The nanobody studied here covers a two-part surface on a DUF1488 family protein from Sphingomonas psychrotolerans. One part is a loop near the N-terminus, carrying a tryptophan and arginines. The other is a largely helical face where aspartates and glutamates surround a few hydrophobic side chains. All structures and binding outcomes below come from computation, and none has been tested by experiment.

Target sequence: MIPHWRPGMPNRLEIDQASVTDNDLTRQVEFTAELDGDEREFAVKYAVLKELSGDEPDEDALELFERFSDEIADICAEAALQRPSASVVIVDENDLE

Starting nanobody sequence: QVQLVESGGGLVQAGGSLRLSCAASGRTFRILAMGWFRQAPGKERDIVAAIRLYSGRTYYADSVKGRFTISRDNAKNTVYLQMNSLKPEDTAVYYCNAGRLFSGGRLSKSSWGQGTQVTVSS

Computed backbone of the complex, before any changes:
């Protein structure tokens, strides 16, 4: 039986740090991560970094990604679990809601 | 909507222990983090501890590190705050908070409990 909450048993993303790439053309940070043994592709839109930092991402997007990595991992894990068939899990500001 | 009910508060001597509980009900499947906050008379409501649902990572205010432990029981939709080595300055109303994004010591899109009084006598 699945509890009402997703438990603290790790659904933690294990981000492949070598894969983390800033894509200024599409205004997103792209990366590969492992979730429960499955490798998944992610894109986190700059709008998420703006919401987390409170500032326009006119700083290095990779620095903001690292600074807010715990918050990003929480939202990305939820998004990936809700979108099991997505080839790339695209996380935007609506996922923060 | 999420309803949060705190319990476990009371009067205790300095150096004693209490365990607070926060039971969540309603639409709990969207909760990503839970925390405990406290408010002493005339002061702002301050974070005490928080736990991230997916990673299990915890946060503690400096004033309680090593003395307080936050934990959860997934089967009961309940979060606990074990408070050891209590001091008079821990006296406050303790509030449970549950929401989505935990960042900067705050939870977004969150719900609050009604609070439970903790009084530590010297």
């Amino acid at each position: 039986m699945i509890p009402h909450w997703r438990p603290g048993m790790p659904n933690r993303l294990e981000i492949d740090q070598a894969s983390v790439t800033d894509n200024d053309l599409t205004r997103q940070v792209e990366f590969t991560a492992e979730l429960d043994g499955d490798e998944r592709e992610f894109a986190v839109k700059y709008a998420v970094l703006k919401e987390l930092s409170g500032d326009e991402p006119d700083e290095d997007a990779l620095e903001l990604f690292e600074r807010f990595s715990d918050e990003i991992a929480d939202i990305c894990a939820e998004a990936a679990l809700q979108r099991p068939s997505a080839s790339v899990v695209i996380v935007d500001e609506n996922d923060l809601e | 909507q999420v309803q949060l009910v705190e319990s476990g508060g009371g009067l205790v001597q300095a150096g004693g222990s209490l365990r607070l509980s926060c039971a969540a009900s309603g639409r709990t499947f969207r909760i990503l983090a839970m925390g405990w906050f406290r408010q002493a008379p005339g002061k702002e409501r301050d974070i005490v501890a928080a736990i991230r649902l997916y990673s299990g990572r915890t946060y503690y205010a400096d004033s309680v590190k090593g003395r307080f432990t936050i934990s959860r029981d997934n089967a009961k939709n309940t979060v606990y705050l074990q408070m050891n080595s209590l001091k008079p300055e821990d006296t406050a109303v303790y509030y449970c908070n549950a929401g989505r994004l935990f960042s900067g010591g705050r939870l977004s899109k969150s719900s609050w409990g009604q609070g439970t009084q903790v009084t530590v006598s010297s």

Residues are numbered sequentially along each chain, without an antibody numbering scheme, and edits always refer to the binder. At the start, binder R30, R52, R57 and R100 form salt bridges with target D70, E71, D74 and E78, while binder A24, M34, L53 and N77 lie against target W5. Each round edits the working design, the best so far, and is compared with it.

## Round 1: G104E

G104E, in CDR3, leaves predicted affinity essentially unchanged. The glycine has no consistent contact, whereas the glutamate forms a salt bridge with target R67 and rests against F68. The charges are complementary, but an exposed ion pair may only repay the cost of shedding water. The edit is not kept.

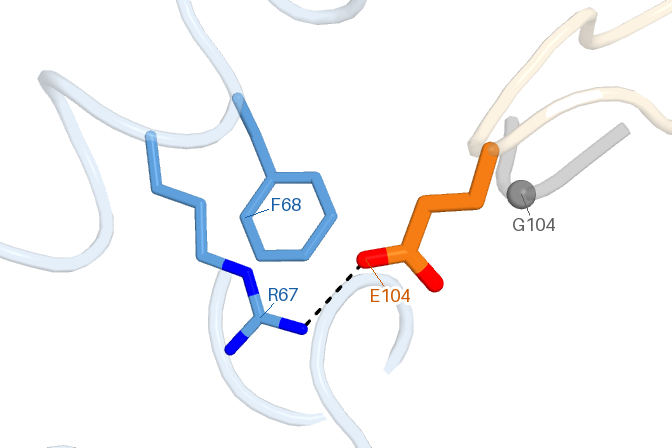
G104E is shown near target R67 and F68, with the old side chain in gray, the new one in orange and target residues in blue. These views use one predicted model apiece and draw its polar contacts as dashes; the text goes by what most predictions agree on, which may be fewer bonds.

## Round 2: M34I

With M34I in CDR1, the nanobody is expected to be a much weaker binder. Both side chains touch target W5. Elsewhere, binder R52 gains packing against target E71, but binder Y54 loses its backbone hydrogen bond to target N11. The stiffer, β-branched isoleucine may shift the neighboring loops, and methionine stays.

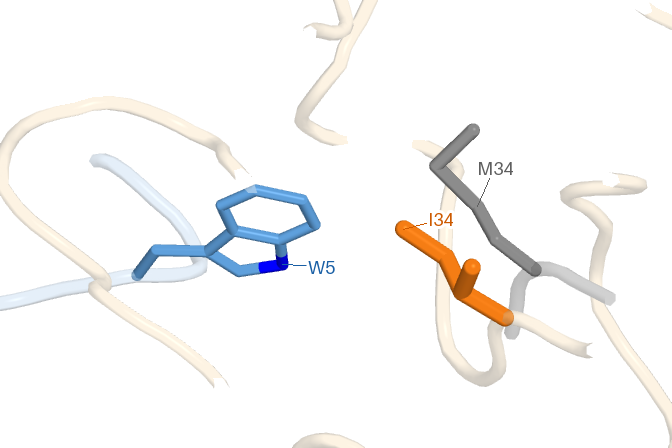
M34I is shown beside target W5.

## Round 3: R30H, Y54N and S108D

The calculation strongly disfavors the combination of R30H, Y54N and S108D, and cannot place the variant reliably on the target. In the working design, R30 in CDR1 binds target E78 and the E97 backbone, Y54 in CDR2 lies against target N11, A77, E78 and L81, and S108 in CDR3 makes no lasting contact. Losing a cation and a large ring while adding an acid plausibly suits this acidic face poorly, though the effects cannot be separated.

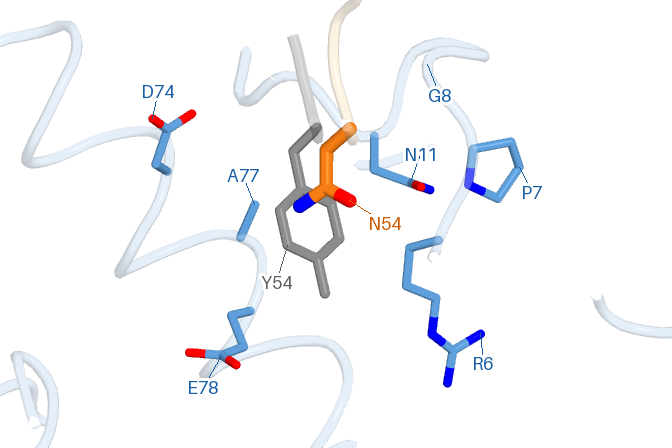
Y54N is shown near target N11, D74, A77 and E78, with the variant laid onto the earlier design's pose.

## Round 4: S103Y

Predicted affinity is far lower after S103Y in CDR3. The small serine sits against target E71 and hydrogen-bonds to it, while the tyrosine variant has no dependable binding pose. The ring may be too large for the space beside the helix, so the edit is dropped.

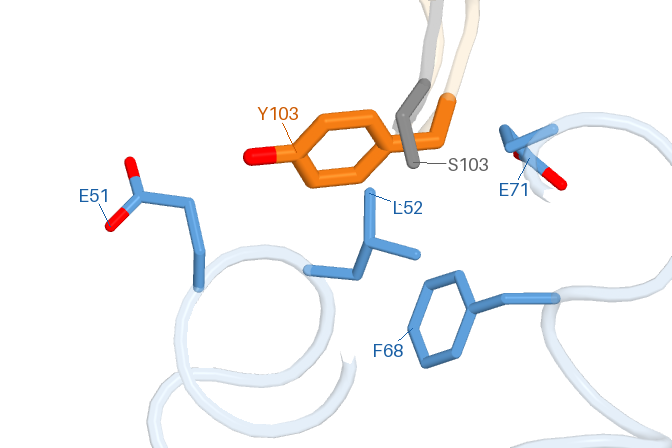
S103Y is shown among target E51, L52, F68 and E71.

## Round 5: Y54T

Y54T on its own is greatly inferior by the score. Tyrosine offers a broad packing surface to target N11, A77, E78 and L81, and its backbone hydrogen-bonds to that of N11. With threonine, the complex is too uncertain for contacts to be assigned. A short, partly polar side chain probably buries too little surface here.

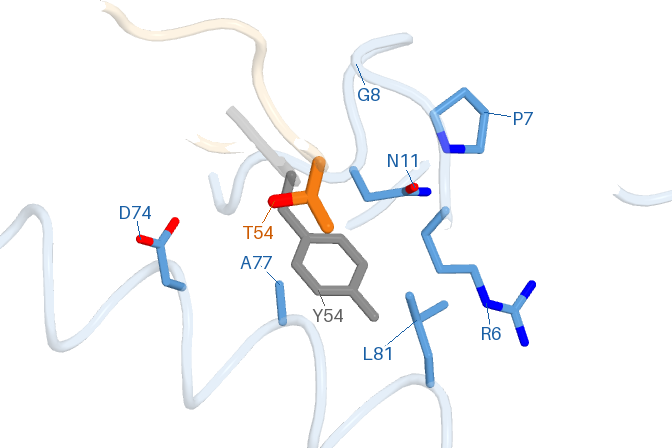
Y54T is shown near target N11, D74, A77 and L81, with the variant superimposed on the earlier design's pose.

## Round 6: F29Y, R57N and S108D

Together, F29Y, R57N and S108D give a much lower predicted affinity, with no trustworthy pose. Beforehand, F29 in CDR1 only grazes target H4, and S108 has no regular partner. R57 in CDR2 forms a salt bridge with target D70, although it also lies near the like-charged R12. Losing that bridge and making the binder more negative could both matter, but neither is tested alone.

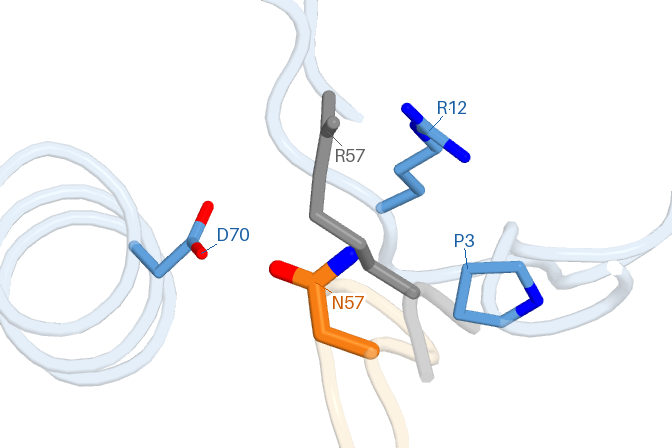
R57N is shown with target P3, R12 and D70.

## Round 7: Y54F and S55N

The CDR2 pair Y54F and S55N is expected to make a far weaker binder. Phenylalanine keeps the ring of Y54 without its hydroxyl, and asparagine enlarges a serine that rests on target R12. Modest as these edits are, the variant cannot be positioned with confidence, and the contacts do not reveal which is responsible.

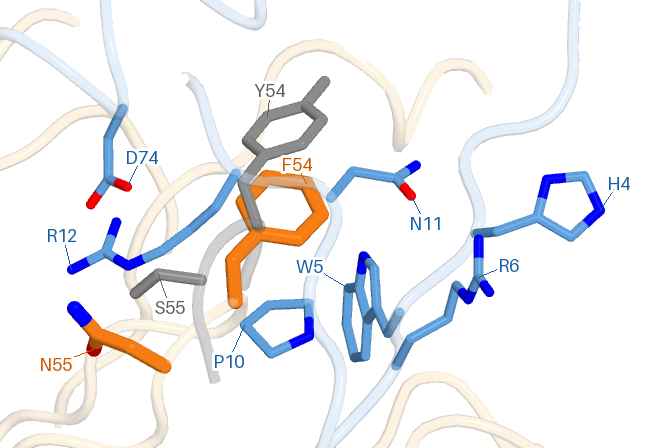
Y54F and S55N are shown near target P10, N11, R12 and D74.

## Round 8: I31V, R57L and R100S

I31V, R57L and R100S are heavily disfavored as a set, and the calculation settles on no reliable pose. I31 in CDR1 merely brushes target W5, but the arginines are well engaged: R57 pairs with target D70, and R100 in CDR3 pairs with E78 and hydrogen-bonds to the backbone of D95 and E97. Removing two cations from an acidic interface is a likely explanation, though their shares are unknown. The starting sequence remains the working design.

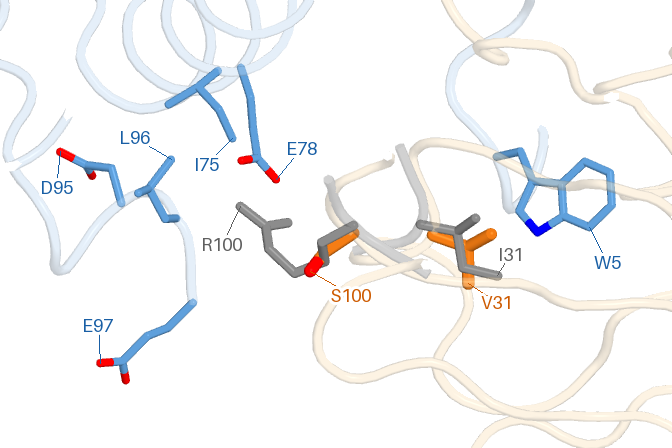
R100S and I31V are shown with target W5, E78 and D95 to E97, the variant being laid onto the earlier design's pose.

## Round 9: Y54I

Y54I raises predicted affinity. The position gives up the tyrosine's contacts with target N11, A77, E78 and L81, including the backbone hydrogen bond, and packs instead against M9, R12 and D74. Binder R52 also gains packing against target E71. Isoleucine is β-branched like the threonine of round 5, but larger and wholly nonpolar, which suggests that compact hydrophobic bulk fits between the target's loop and helix. The variant becomes the working design.

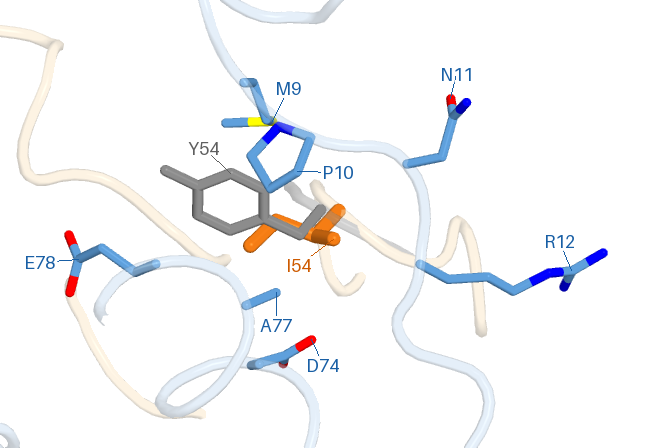
Y54I is shown among target M9, N11, R12, D74, A77 and E78.

## Round 10: R30E

The charge reversal R30E is far inferior by the score. Arginine forms a salt bridge with target E78 and donates a hydrogen bond to the E97 backbone. Glutamate can do neither and would probably be repelled by both acids, consistent with the lack of a credible pose for this variant.

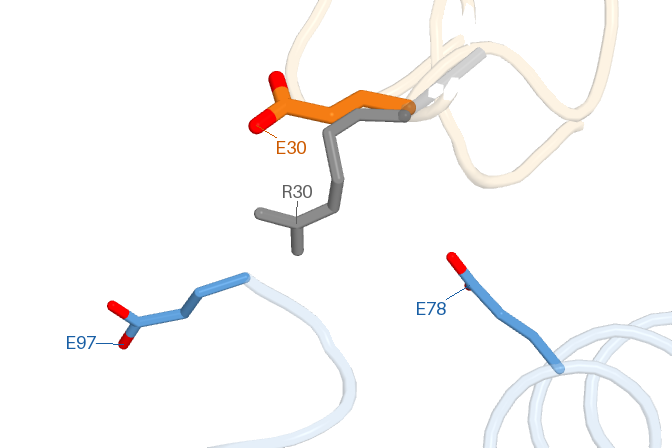
R30E is shown facing target E78 and E97.

## Round 11: R30Y

Predicted affinity drops sharply with R30Y. The tyrosine makes only glancing contact with target R6, and the arginine's bonds to E78 and E97 are gone. Since a neutral residue also fares badly, repulsion alone is unlikely to explain the position's sensitivity. Arginine's reach, charge and hydrogen-bond donors appear useful in themselves, and R30 is retained.

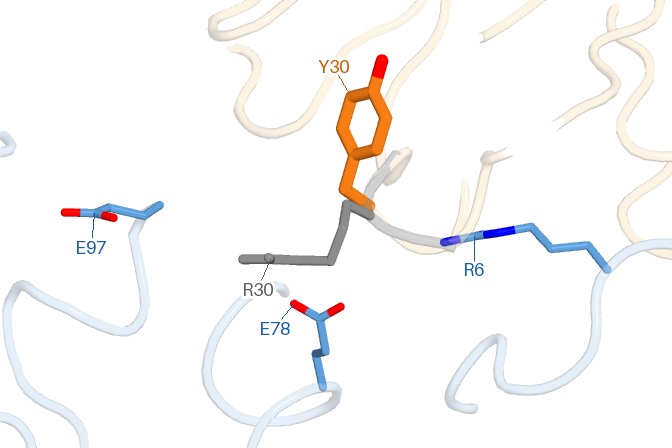
R30Y is shown with target R6, E78 and E97.

## Round 12: F29W and L101H

A nanobody carrying F29W and L101H is expected to be a much weaker binder, and its placement is uncertain. In the working design, F29 hydrogen-bonds to target R6 through the backbone, and L101 in CDR3 packs against target E71 and I75. Tryptophan may crowd CDR1, or the polar histidine may replace leucine poorly; this round cannot distinguish the two.

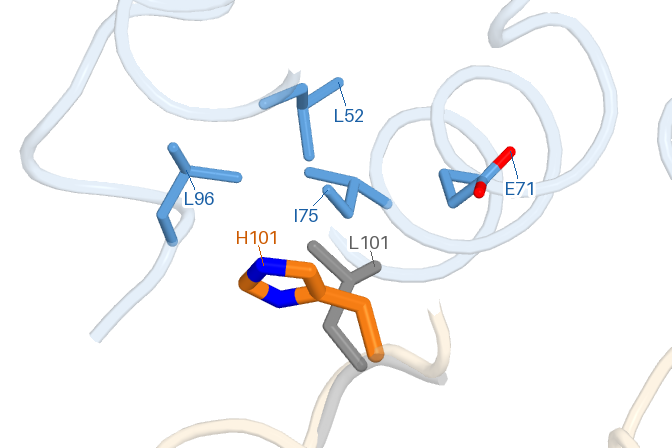
L101H is shown beside target L52, E71, I75 and L96.

## Round 13: G104E and K109R

The calculation favors G104E combined with K109R, both in CDR3. E104 again pairs with target R67 and lies against F68. R109 keeps the lysine's packing and salt bridge with target E97, perhaps with better geometry from its broader guanidinium group. Meanwhile, binder R30 loses its bridge to target E78, and binder N74 its contact with target W5.

G104E alone makes no appreciable difference in round 1, which hints at a role for K109R. That test precedes Y54I, however, so the credit remains uncertain. Both edits enter the working design.

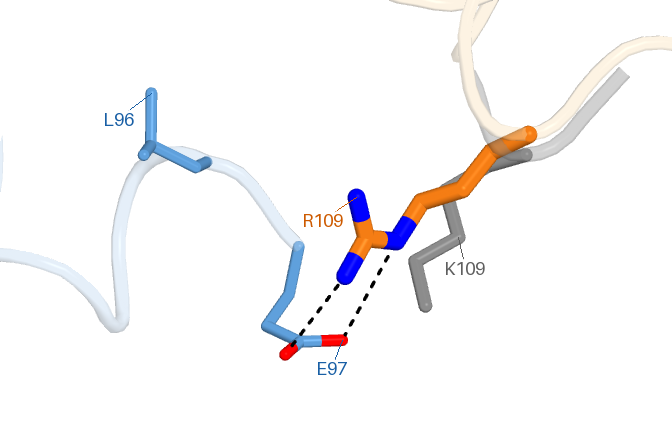
K109R is shown next to target L96 and E97.

## Round 14: R52H

R52H, in CDR2, lowers predicted affinity greatly and leaves no well-defined complex. The arginine forms salt bridges with three target acids, D70, E71 and D74, and packs against the first two. Histidine is shorter and mostly uncharged at neutral pH, so it probably cannot serve this cluster.

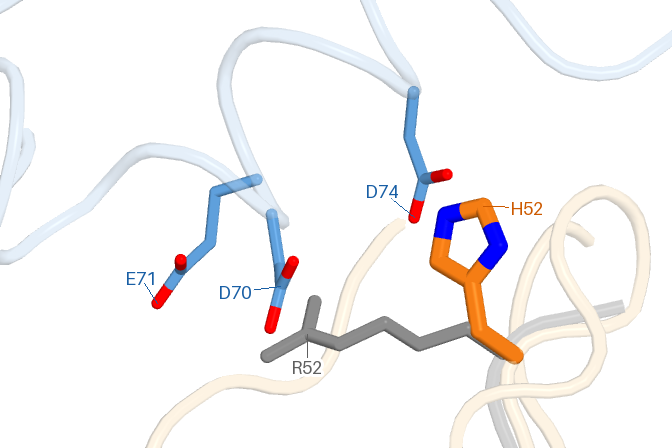
R52H is shown at target D70, E71 and D74, with the variant superimposed on the earlier design's pose.

## Round 15: F29S, F102Y and S103V

By the score, the variant with F29S, F102Y and S103V is much inferior. Position 29 loses its backbone hydrogen bond to target R6 and only skims E78. In CDR3, position 102 hardly touches target E71 with either ring, while V103 packs against E71 without the serine's hydrogen bond.

Binder R30 regains its bridge to target E78, but binder N74, T78 and E104 lose contacts with target P3, W5 and F68, respectively. Such scattered losses suggest a shifted pose, and the set is discarded.

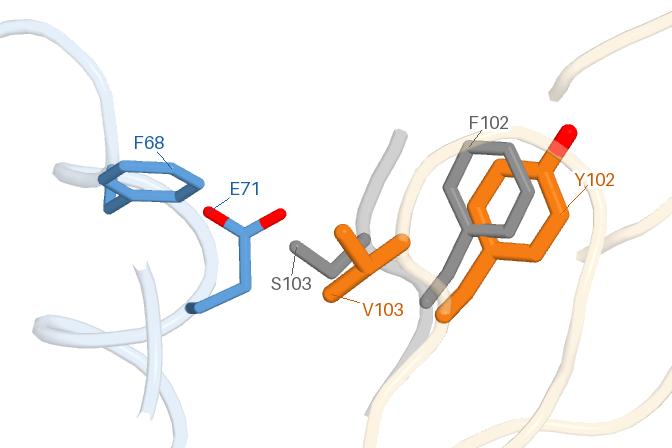
S103V and F102Y are shown near target F68 and E71.

## Round 16: F29S, S103V and L107I

With F29S, S103V and L107I, the nanobody is expected to be a stronger binder. S29 preserves the backbone hydrogen bond to target R6, and V103 exchanges the serine's E71 contacts for target L52 and F68, a natural match for a small nonpolar side chain. Position 107 in CDR3 has no persistent contact before or after. Binder R30 recovers its bridge to target E78, while binder A24 leaves target W5 and binder R52 loses its D74 bridge and E71 packing.

Round 15 shares two of these edits, so the contrast rests on keeping F102, adding L107I, or both. Neither position engages the target much, suggesting an indirect effect on CDR3 shape. All three edits are carried forward.

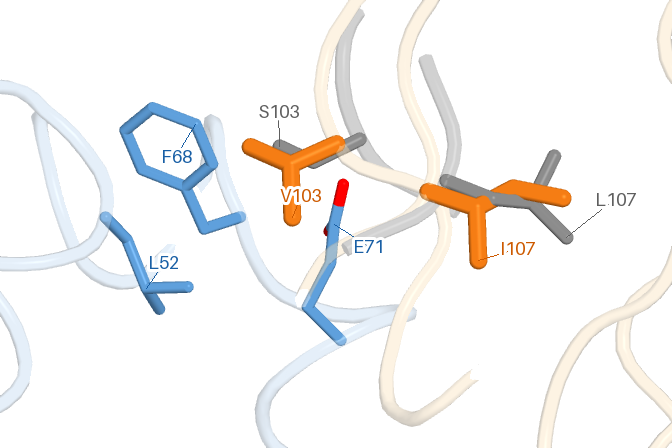
S103V and L107I are shown with target L52, F68 and E71.

## Round 17: R52Y and L101Y

R52Y with L101Y is strongly disfavored by the calculation. Y52 packs against target D70 and E71 and hydrogen-bonds to E71, but cannot reproduce the arginine's salt bridges to them. Y101 replaces faint leucine contacts with packing on target L52 and L96 and a hydrogen bond to E51. Binder L32 gains contact with target I75, while binder E104 loses both R67 and F68. The new contacts may not repay the lost ion pairs, although neither edit is isolated.

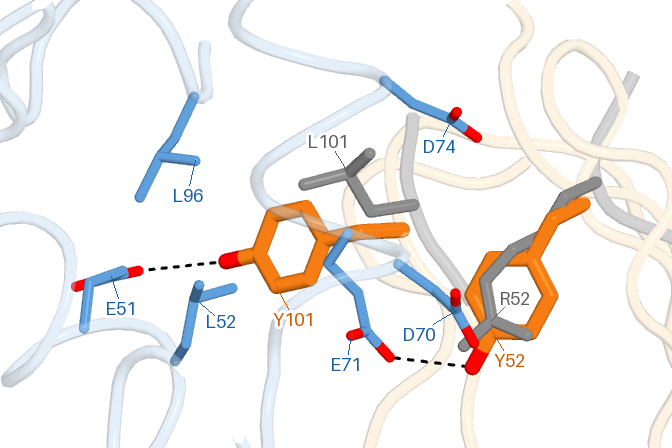
R52Y and L101Y are shown among target E51, L52, D70, E71, D74 and L96.

## Round 18: T28P and L101F

Predicted affinity is far lower with T28P and L101F. In CDR1, T28 makes a backbone hydrogen bond to target R6, whereas proline, which has no amide hydrogen and restricts the backbone, holds no steady contact. F101 packs against target D74, I75 and L96 more fully than leucine does.

Binder R52 trades its bridge to target D70 for one to D74 and gains packing on E71. Binder R100 loses packing on target E97, and binder R109 its bridge to target E51. Either edit could drive this rearrangement, and neither is kept.

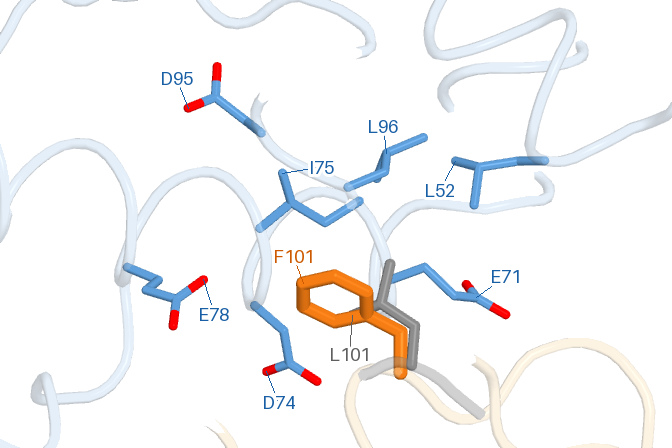
L101F is shown among target L52, E71, D74, I75 and L96.

## The resulting design

The best design overall is that of round 16, carrying F29S, Y54I, S103V, G104E, L107I and K109R. Its predicted affinity is far higher than that of the starting nanobody, and its interface is modelled with confidence.

Final nanobody sequence: QVQLVESGGGLVQAGGSLRLSCAASGRTSRILAMGWFRQAPGKERDIVAAIRLISGRTYYADSVKGRFTISRDNAKNTVYLQMNSLKPEDTAVYYCNAGRLFVEGRISRSSWGQGTQVTVSS

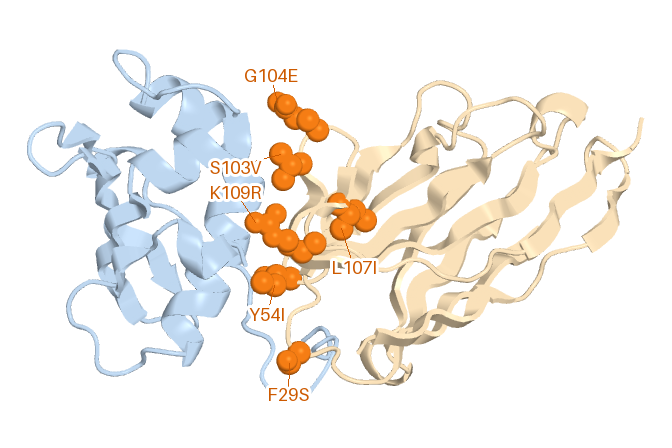
The whole final complex is shown with the target in pale blue, the binder in pale orange and the side chains that differ from the start as orange spheres.

The predictions favor a binder that meets this target's acids with long, positively charged side chains. Binder R30 and R100 engage target E78 and the backbone around E97, R52 and R57 cover D70 and E71, and R109 reaches E51 and E97. The evidence is most direct for R30 and R52, where single edits are very costly. Binder E104 suits the local positive charge of target R67, though it brings no predicted gain alone.

Between these charges, the predictions favor nonpolar side chains of moderate size: binder I54 against target M9, P10 and R12, V103 against L52 and F68, and M34 and L53 against W5. The target's N-terminal loop is also held by framework N74 and N77, and by backbone hydrogen bonds from binder positions 28 and 29 to target R6.

The calculations argue against removing the interface arginines, placing an acid opposite target E78, or using isoleucine at binder position 34, threonine at 54 or tyrosine at 103. Every variant with a ring at 101 is also disfavored, though always alongside another edit. Added contacts do not by themselves ensure higher predicted affinity, so each edit is best judged by its effect on the whole interface.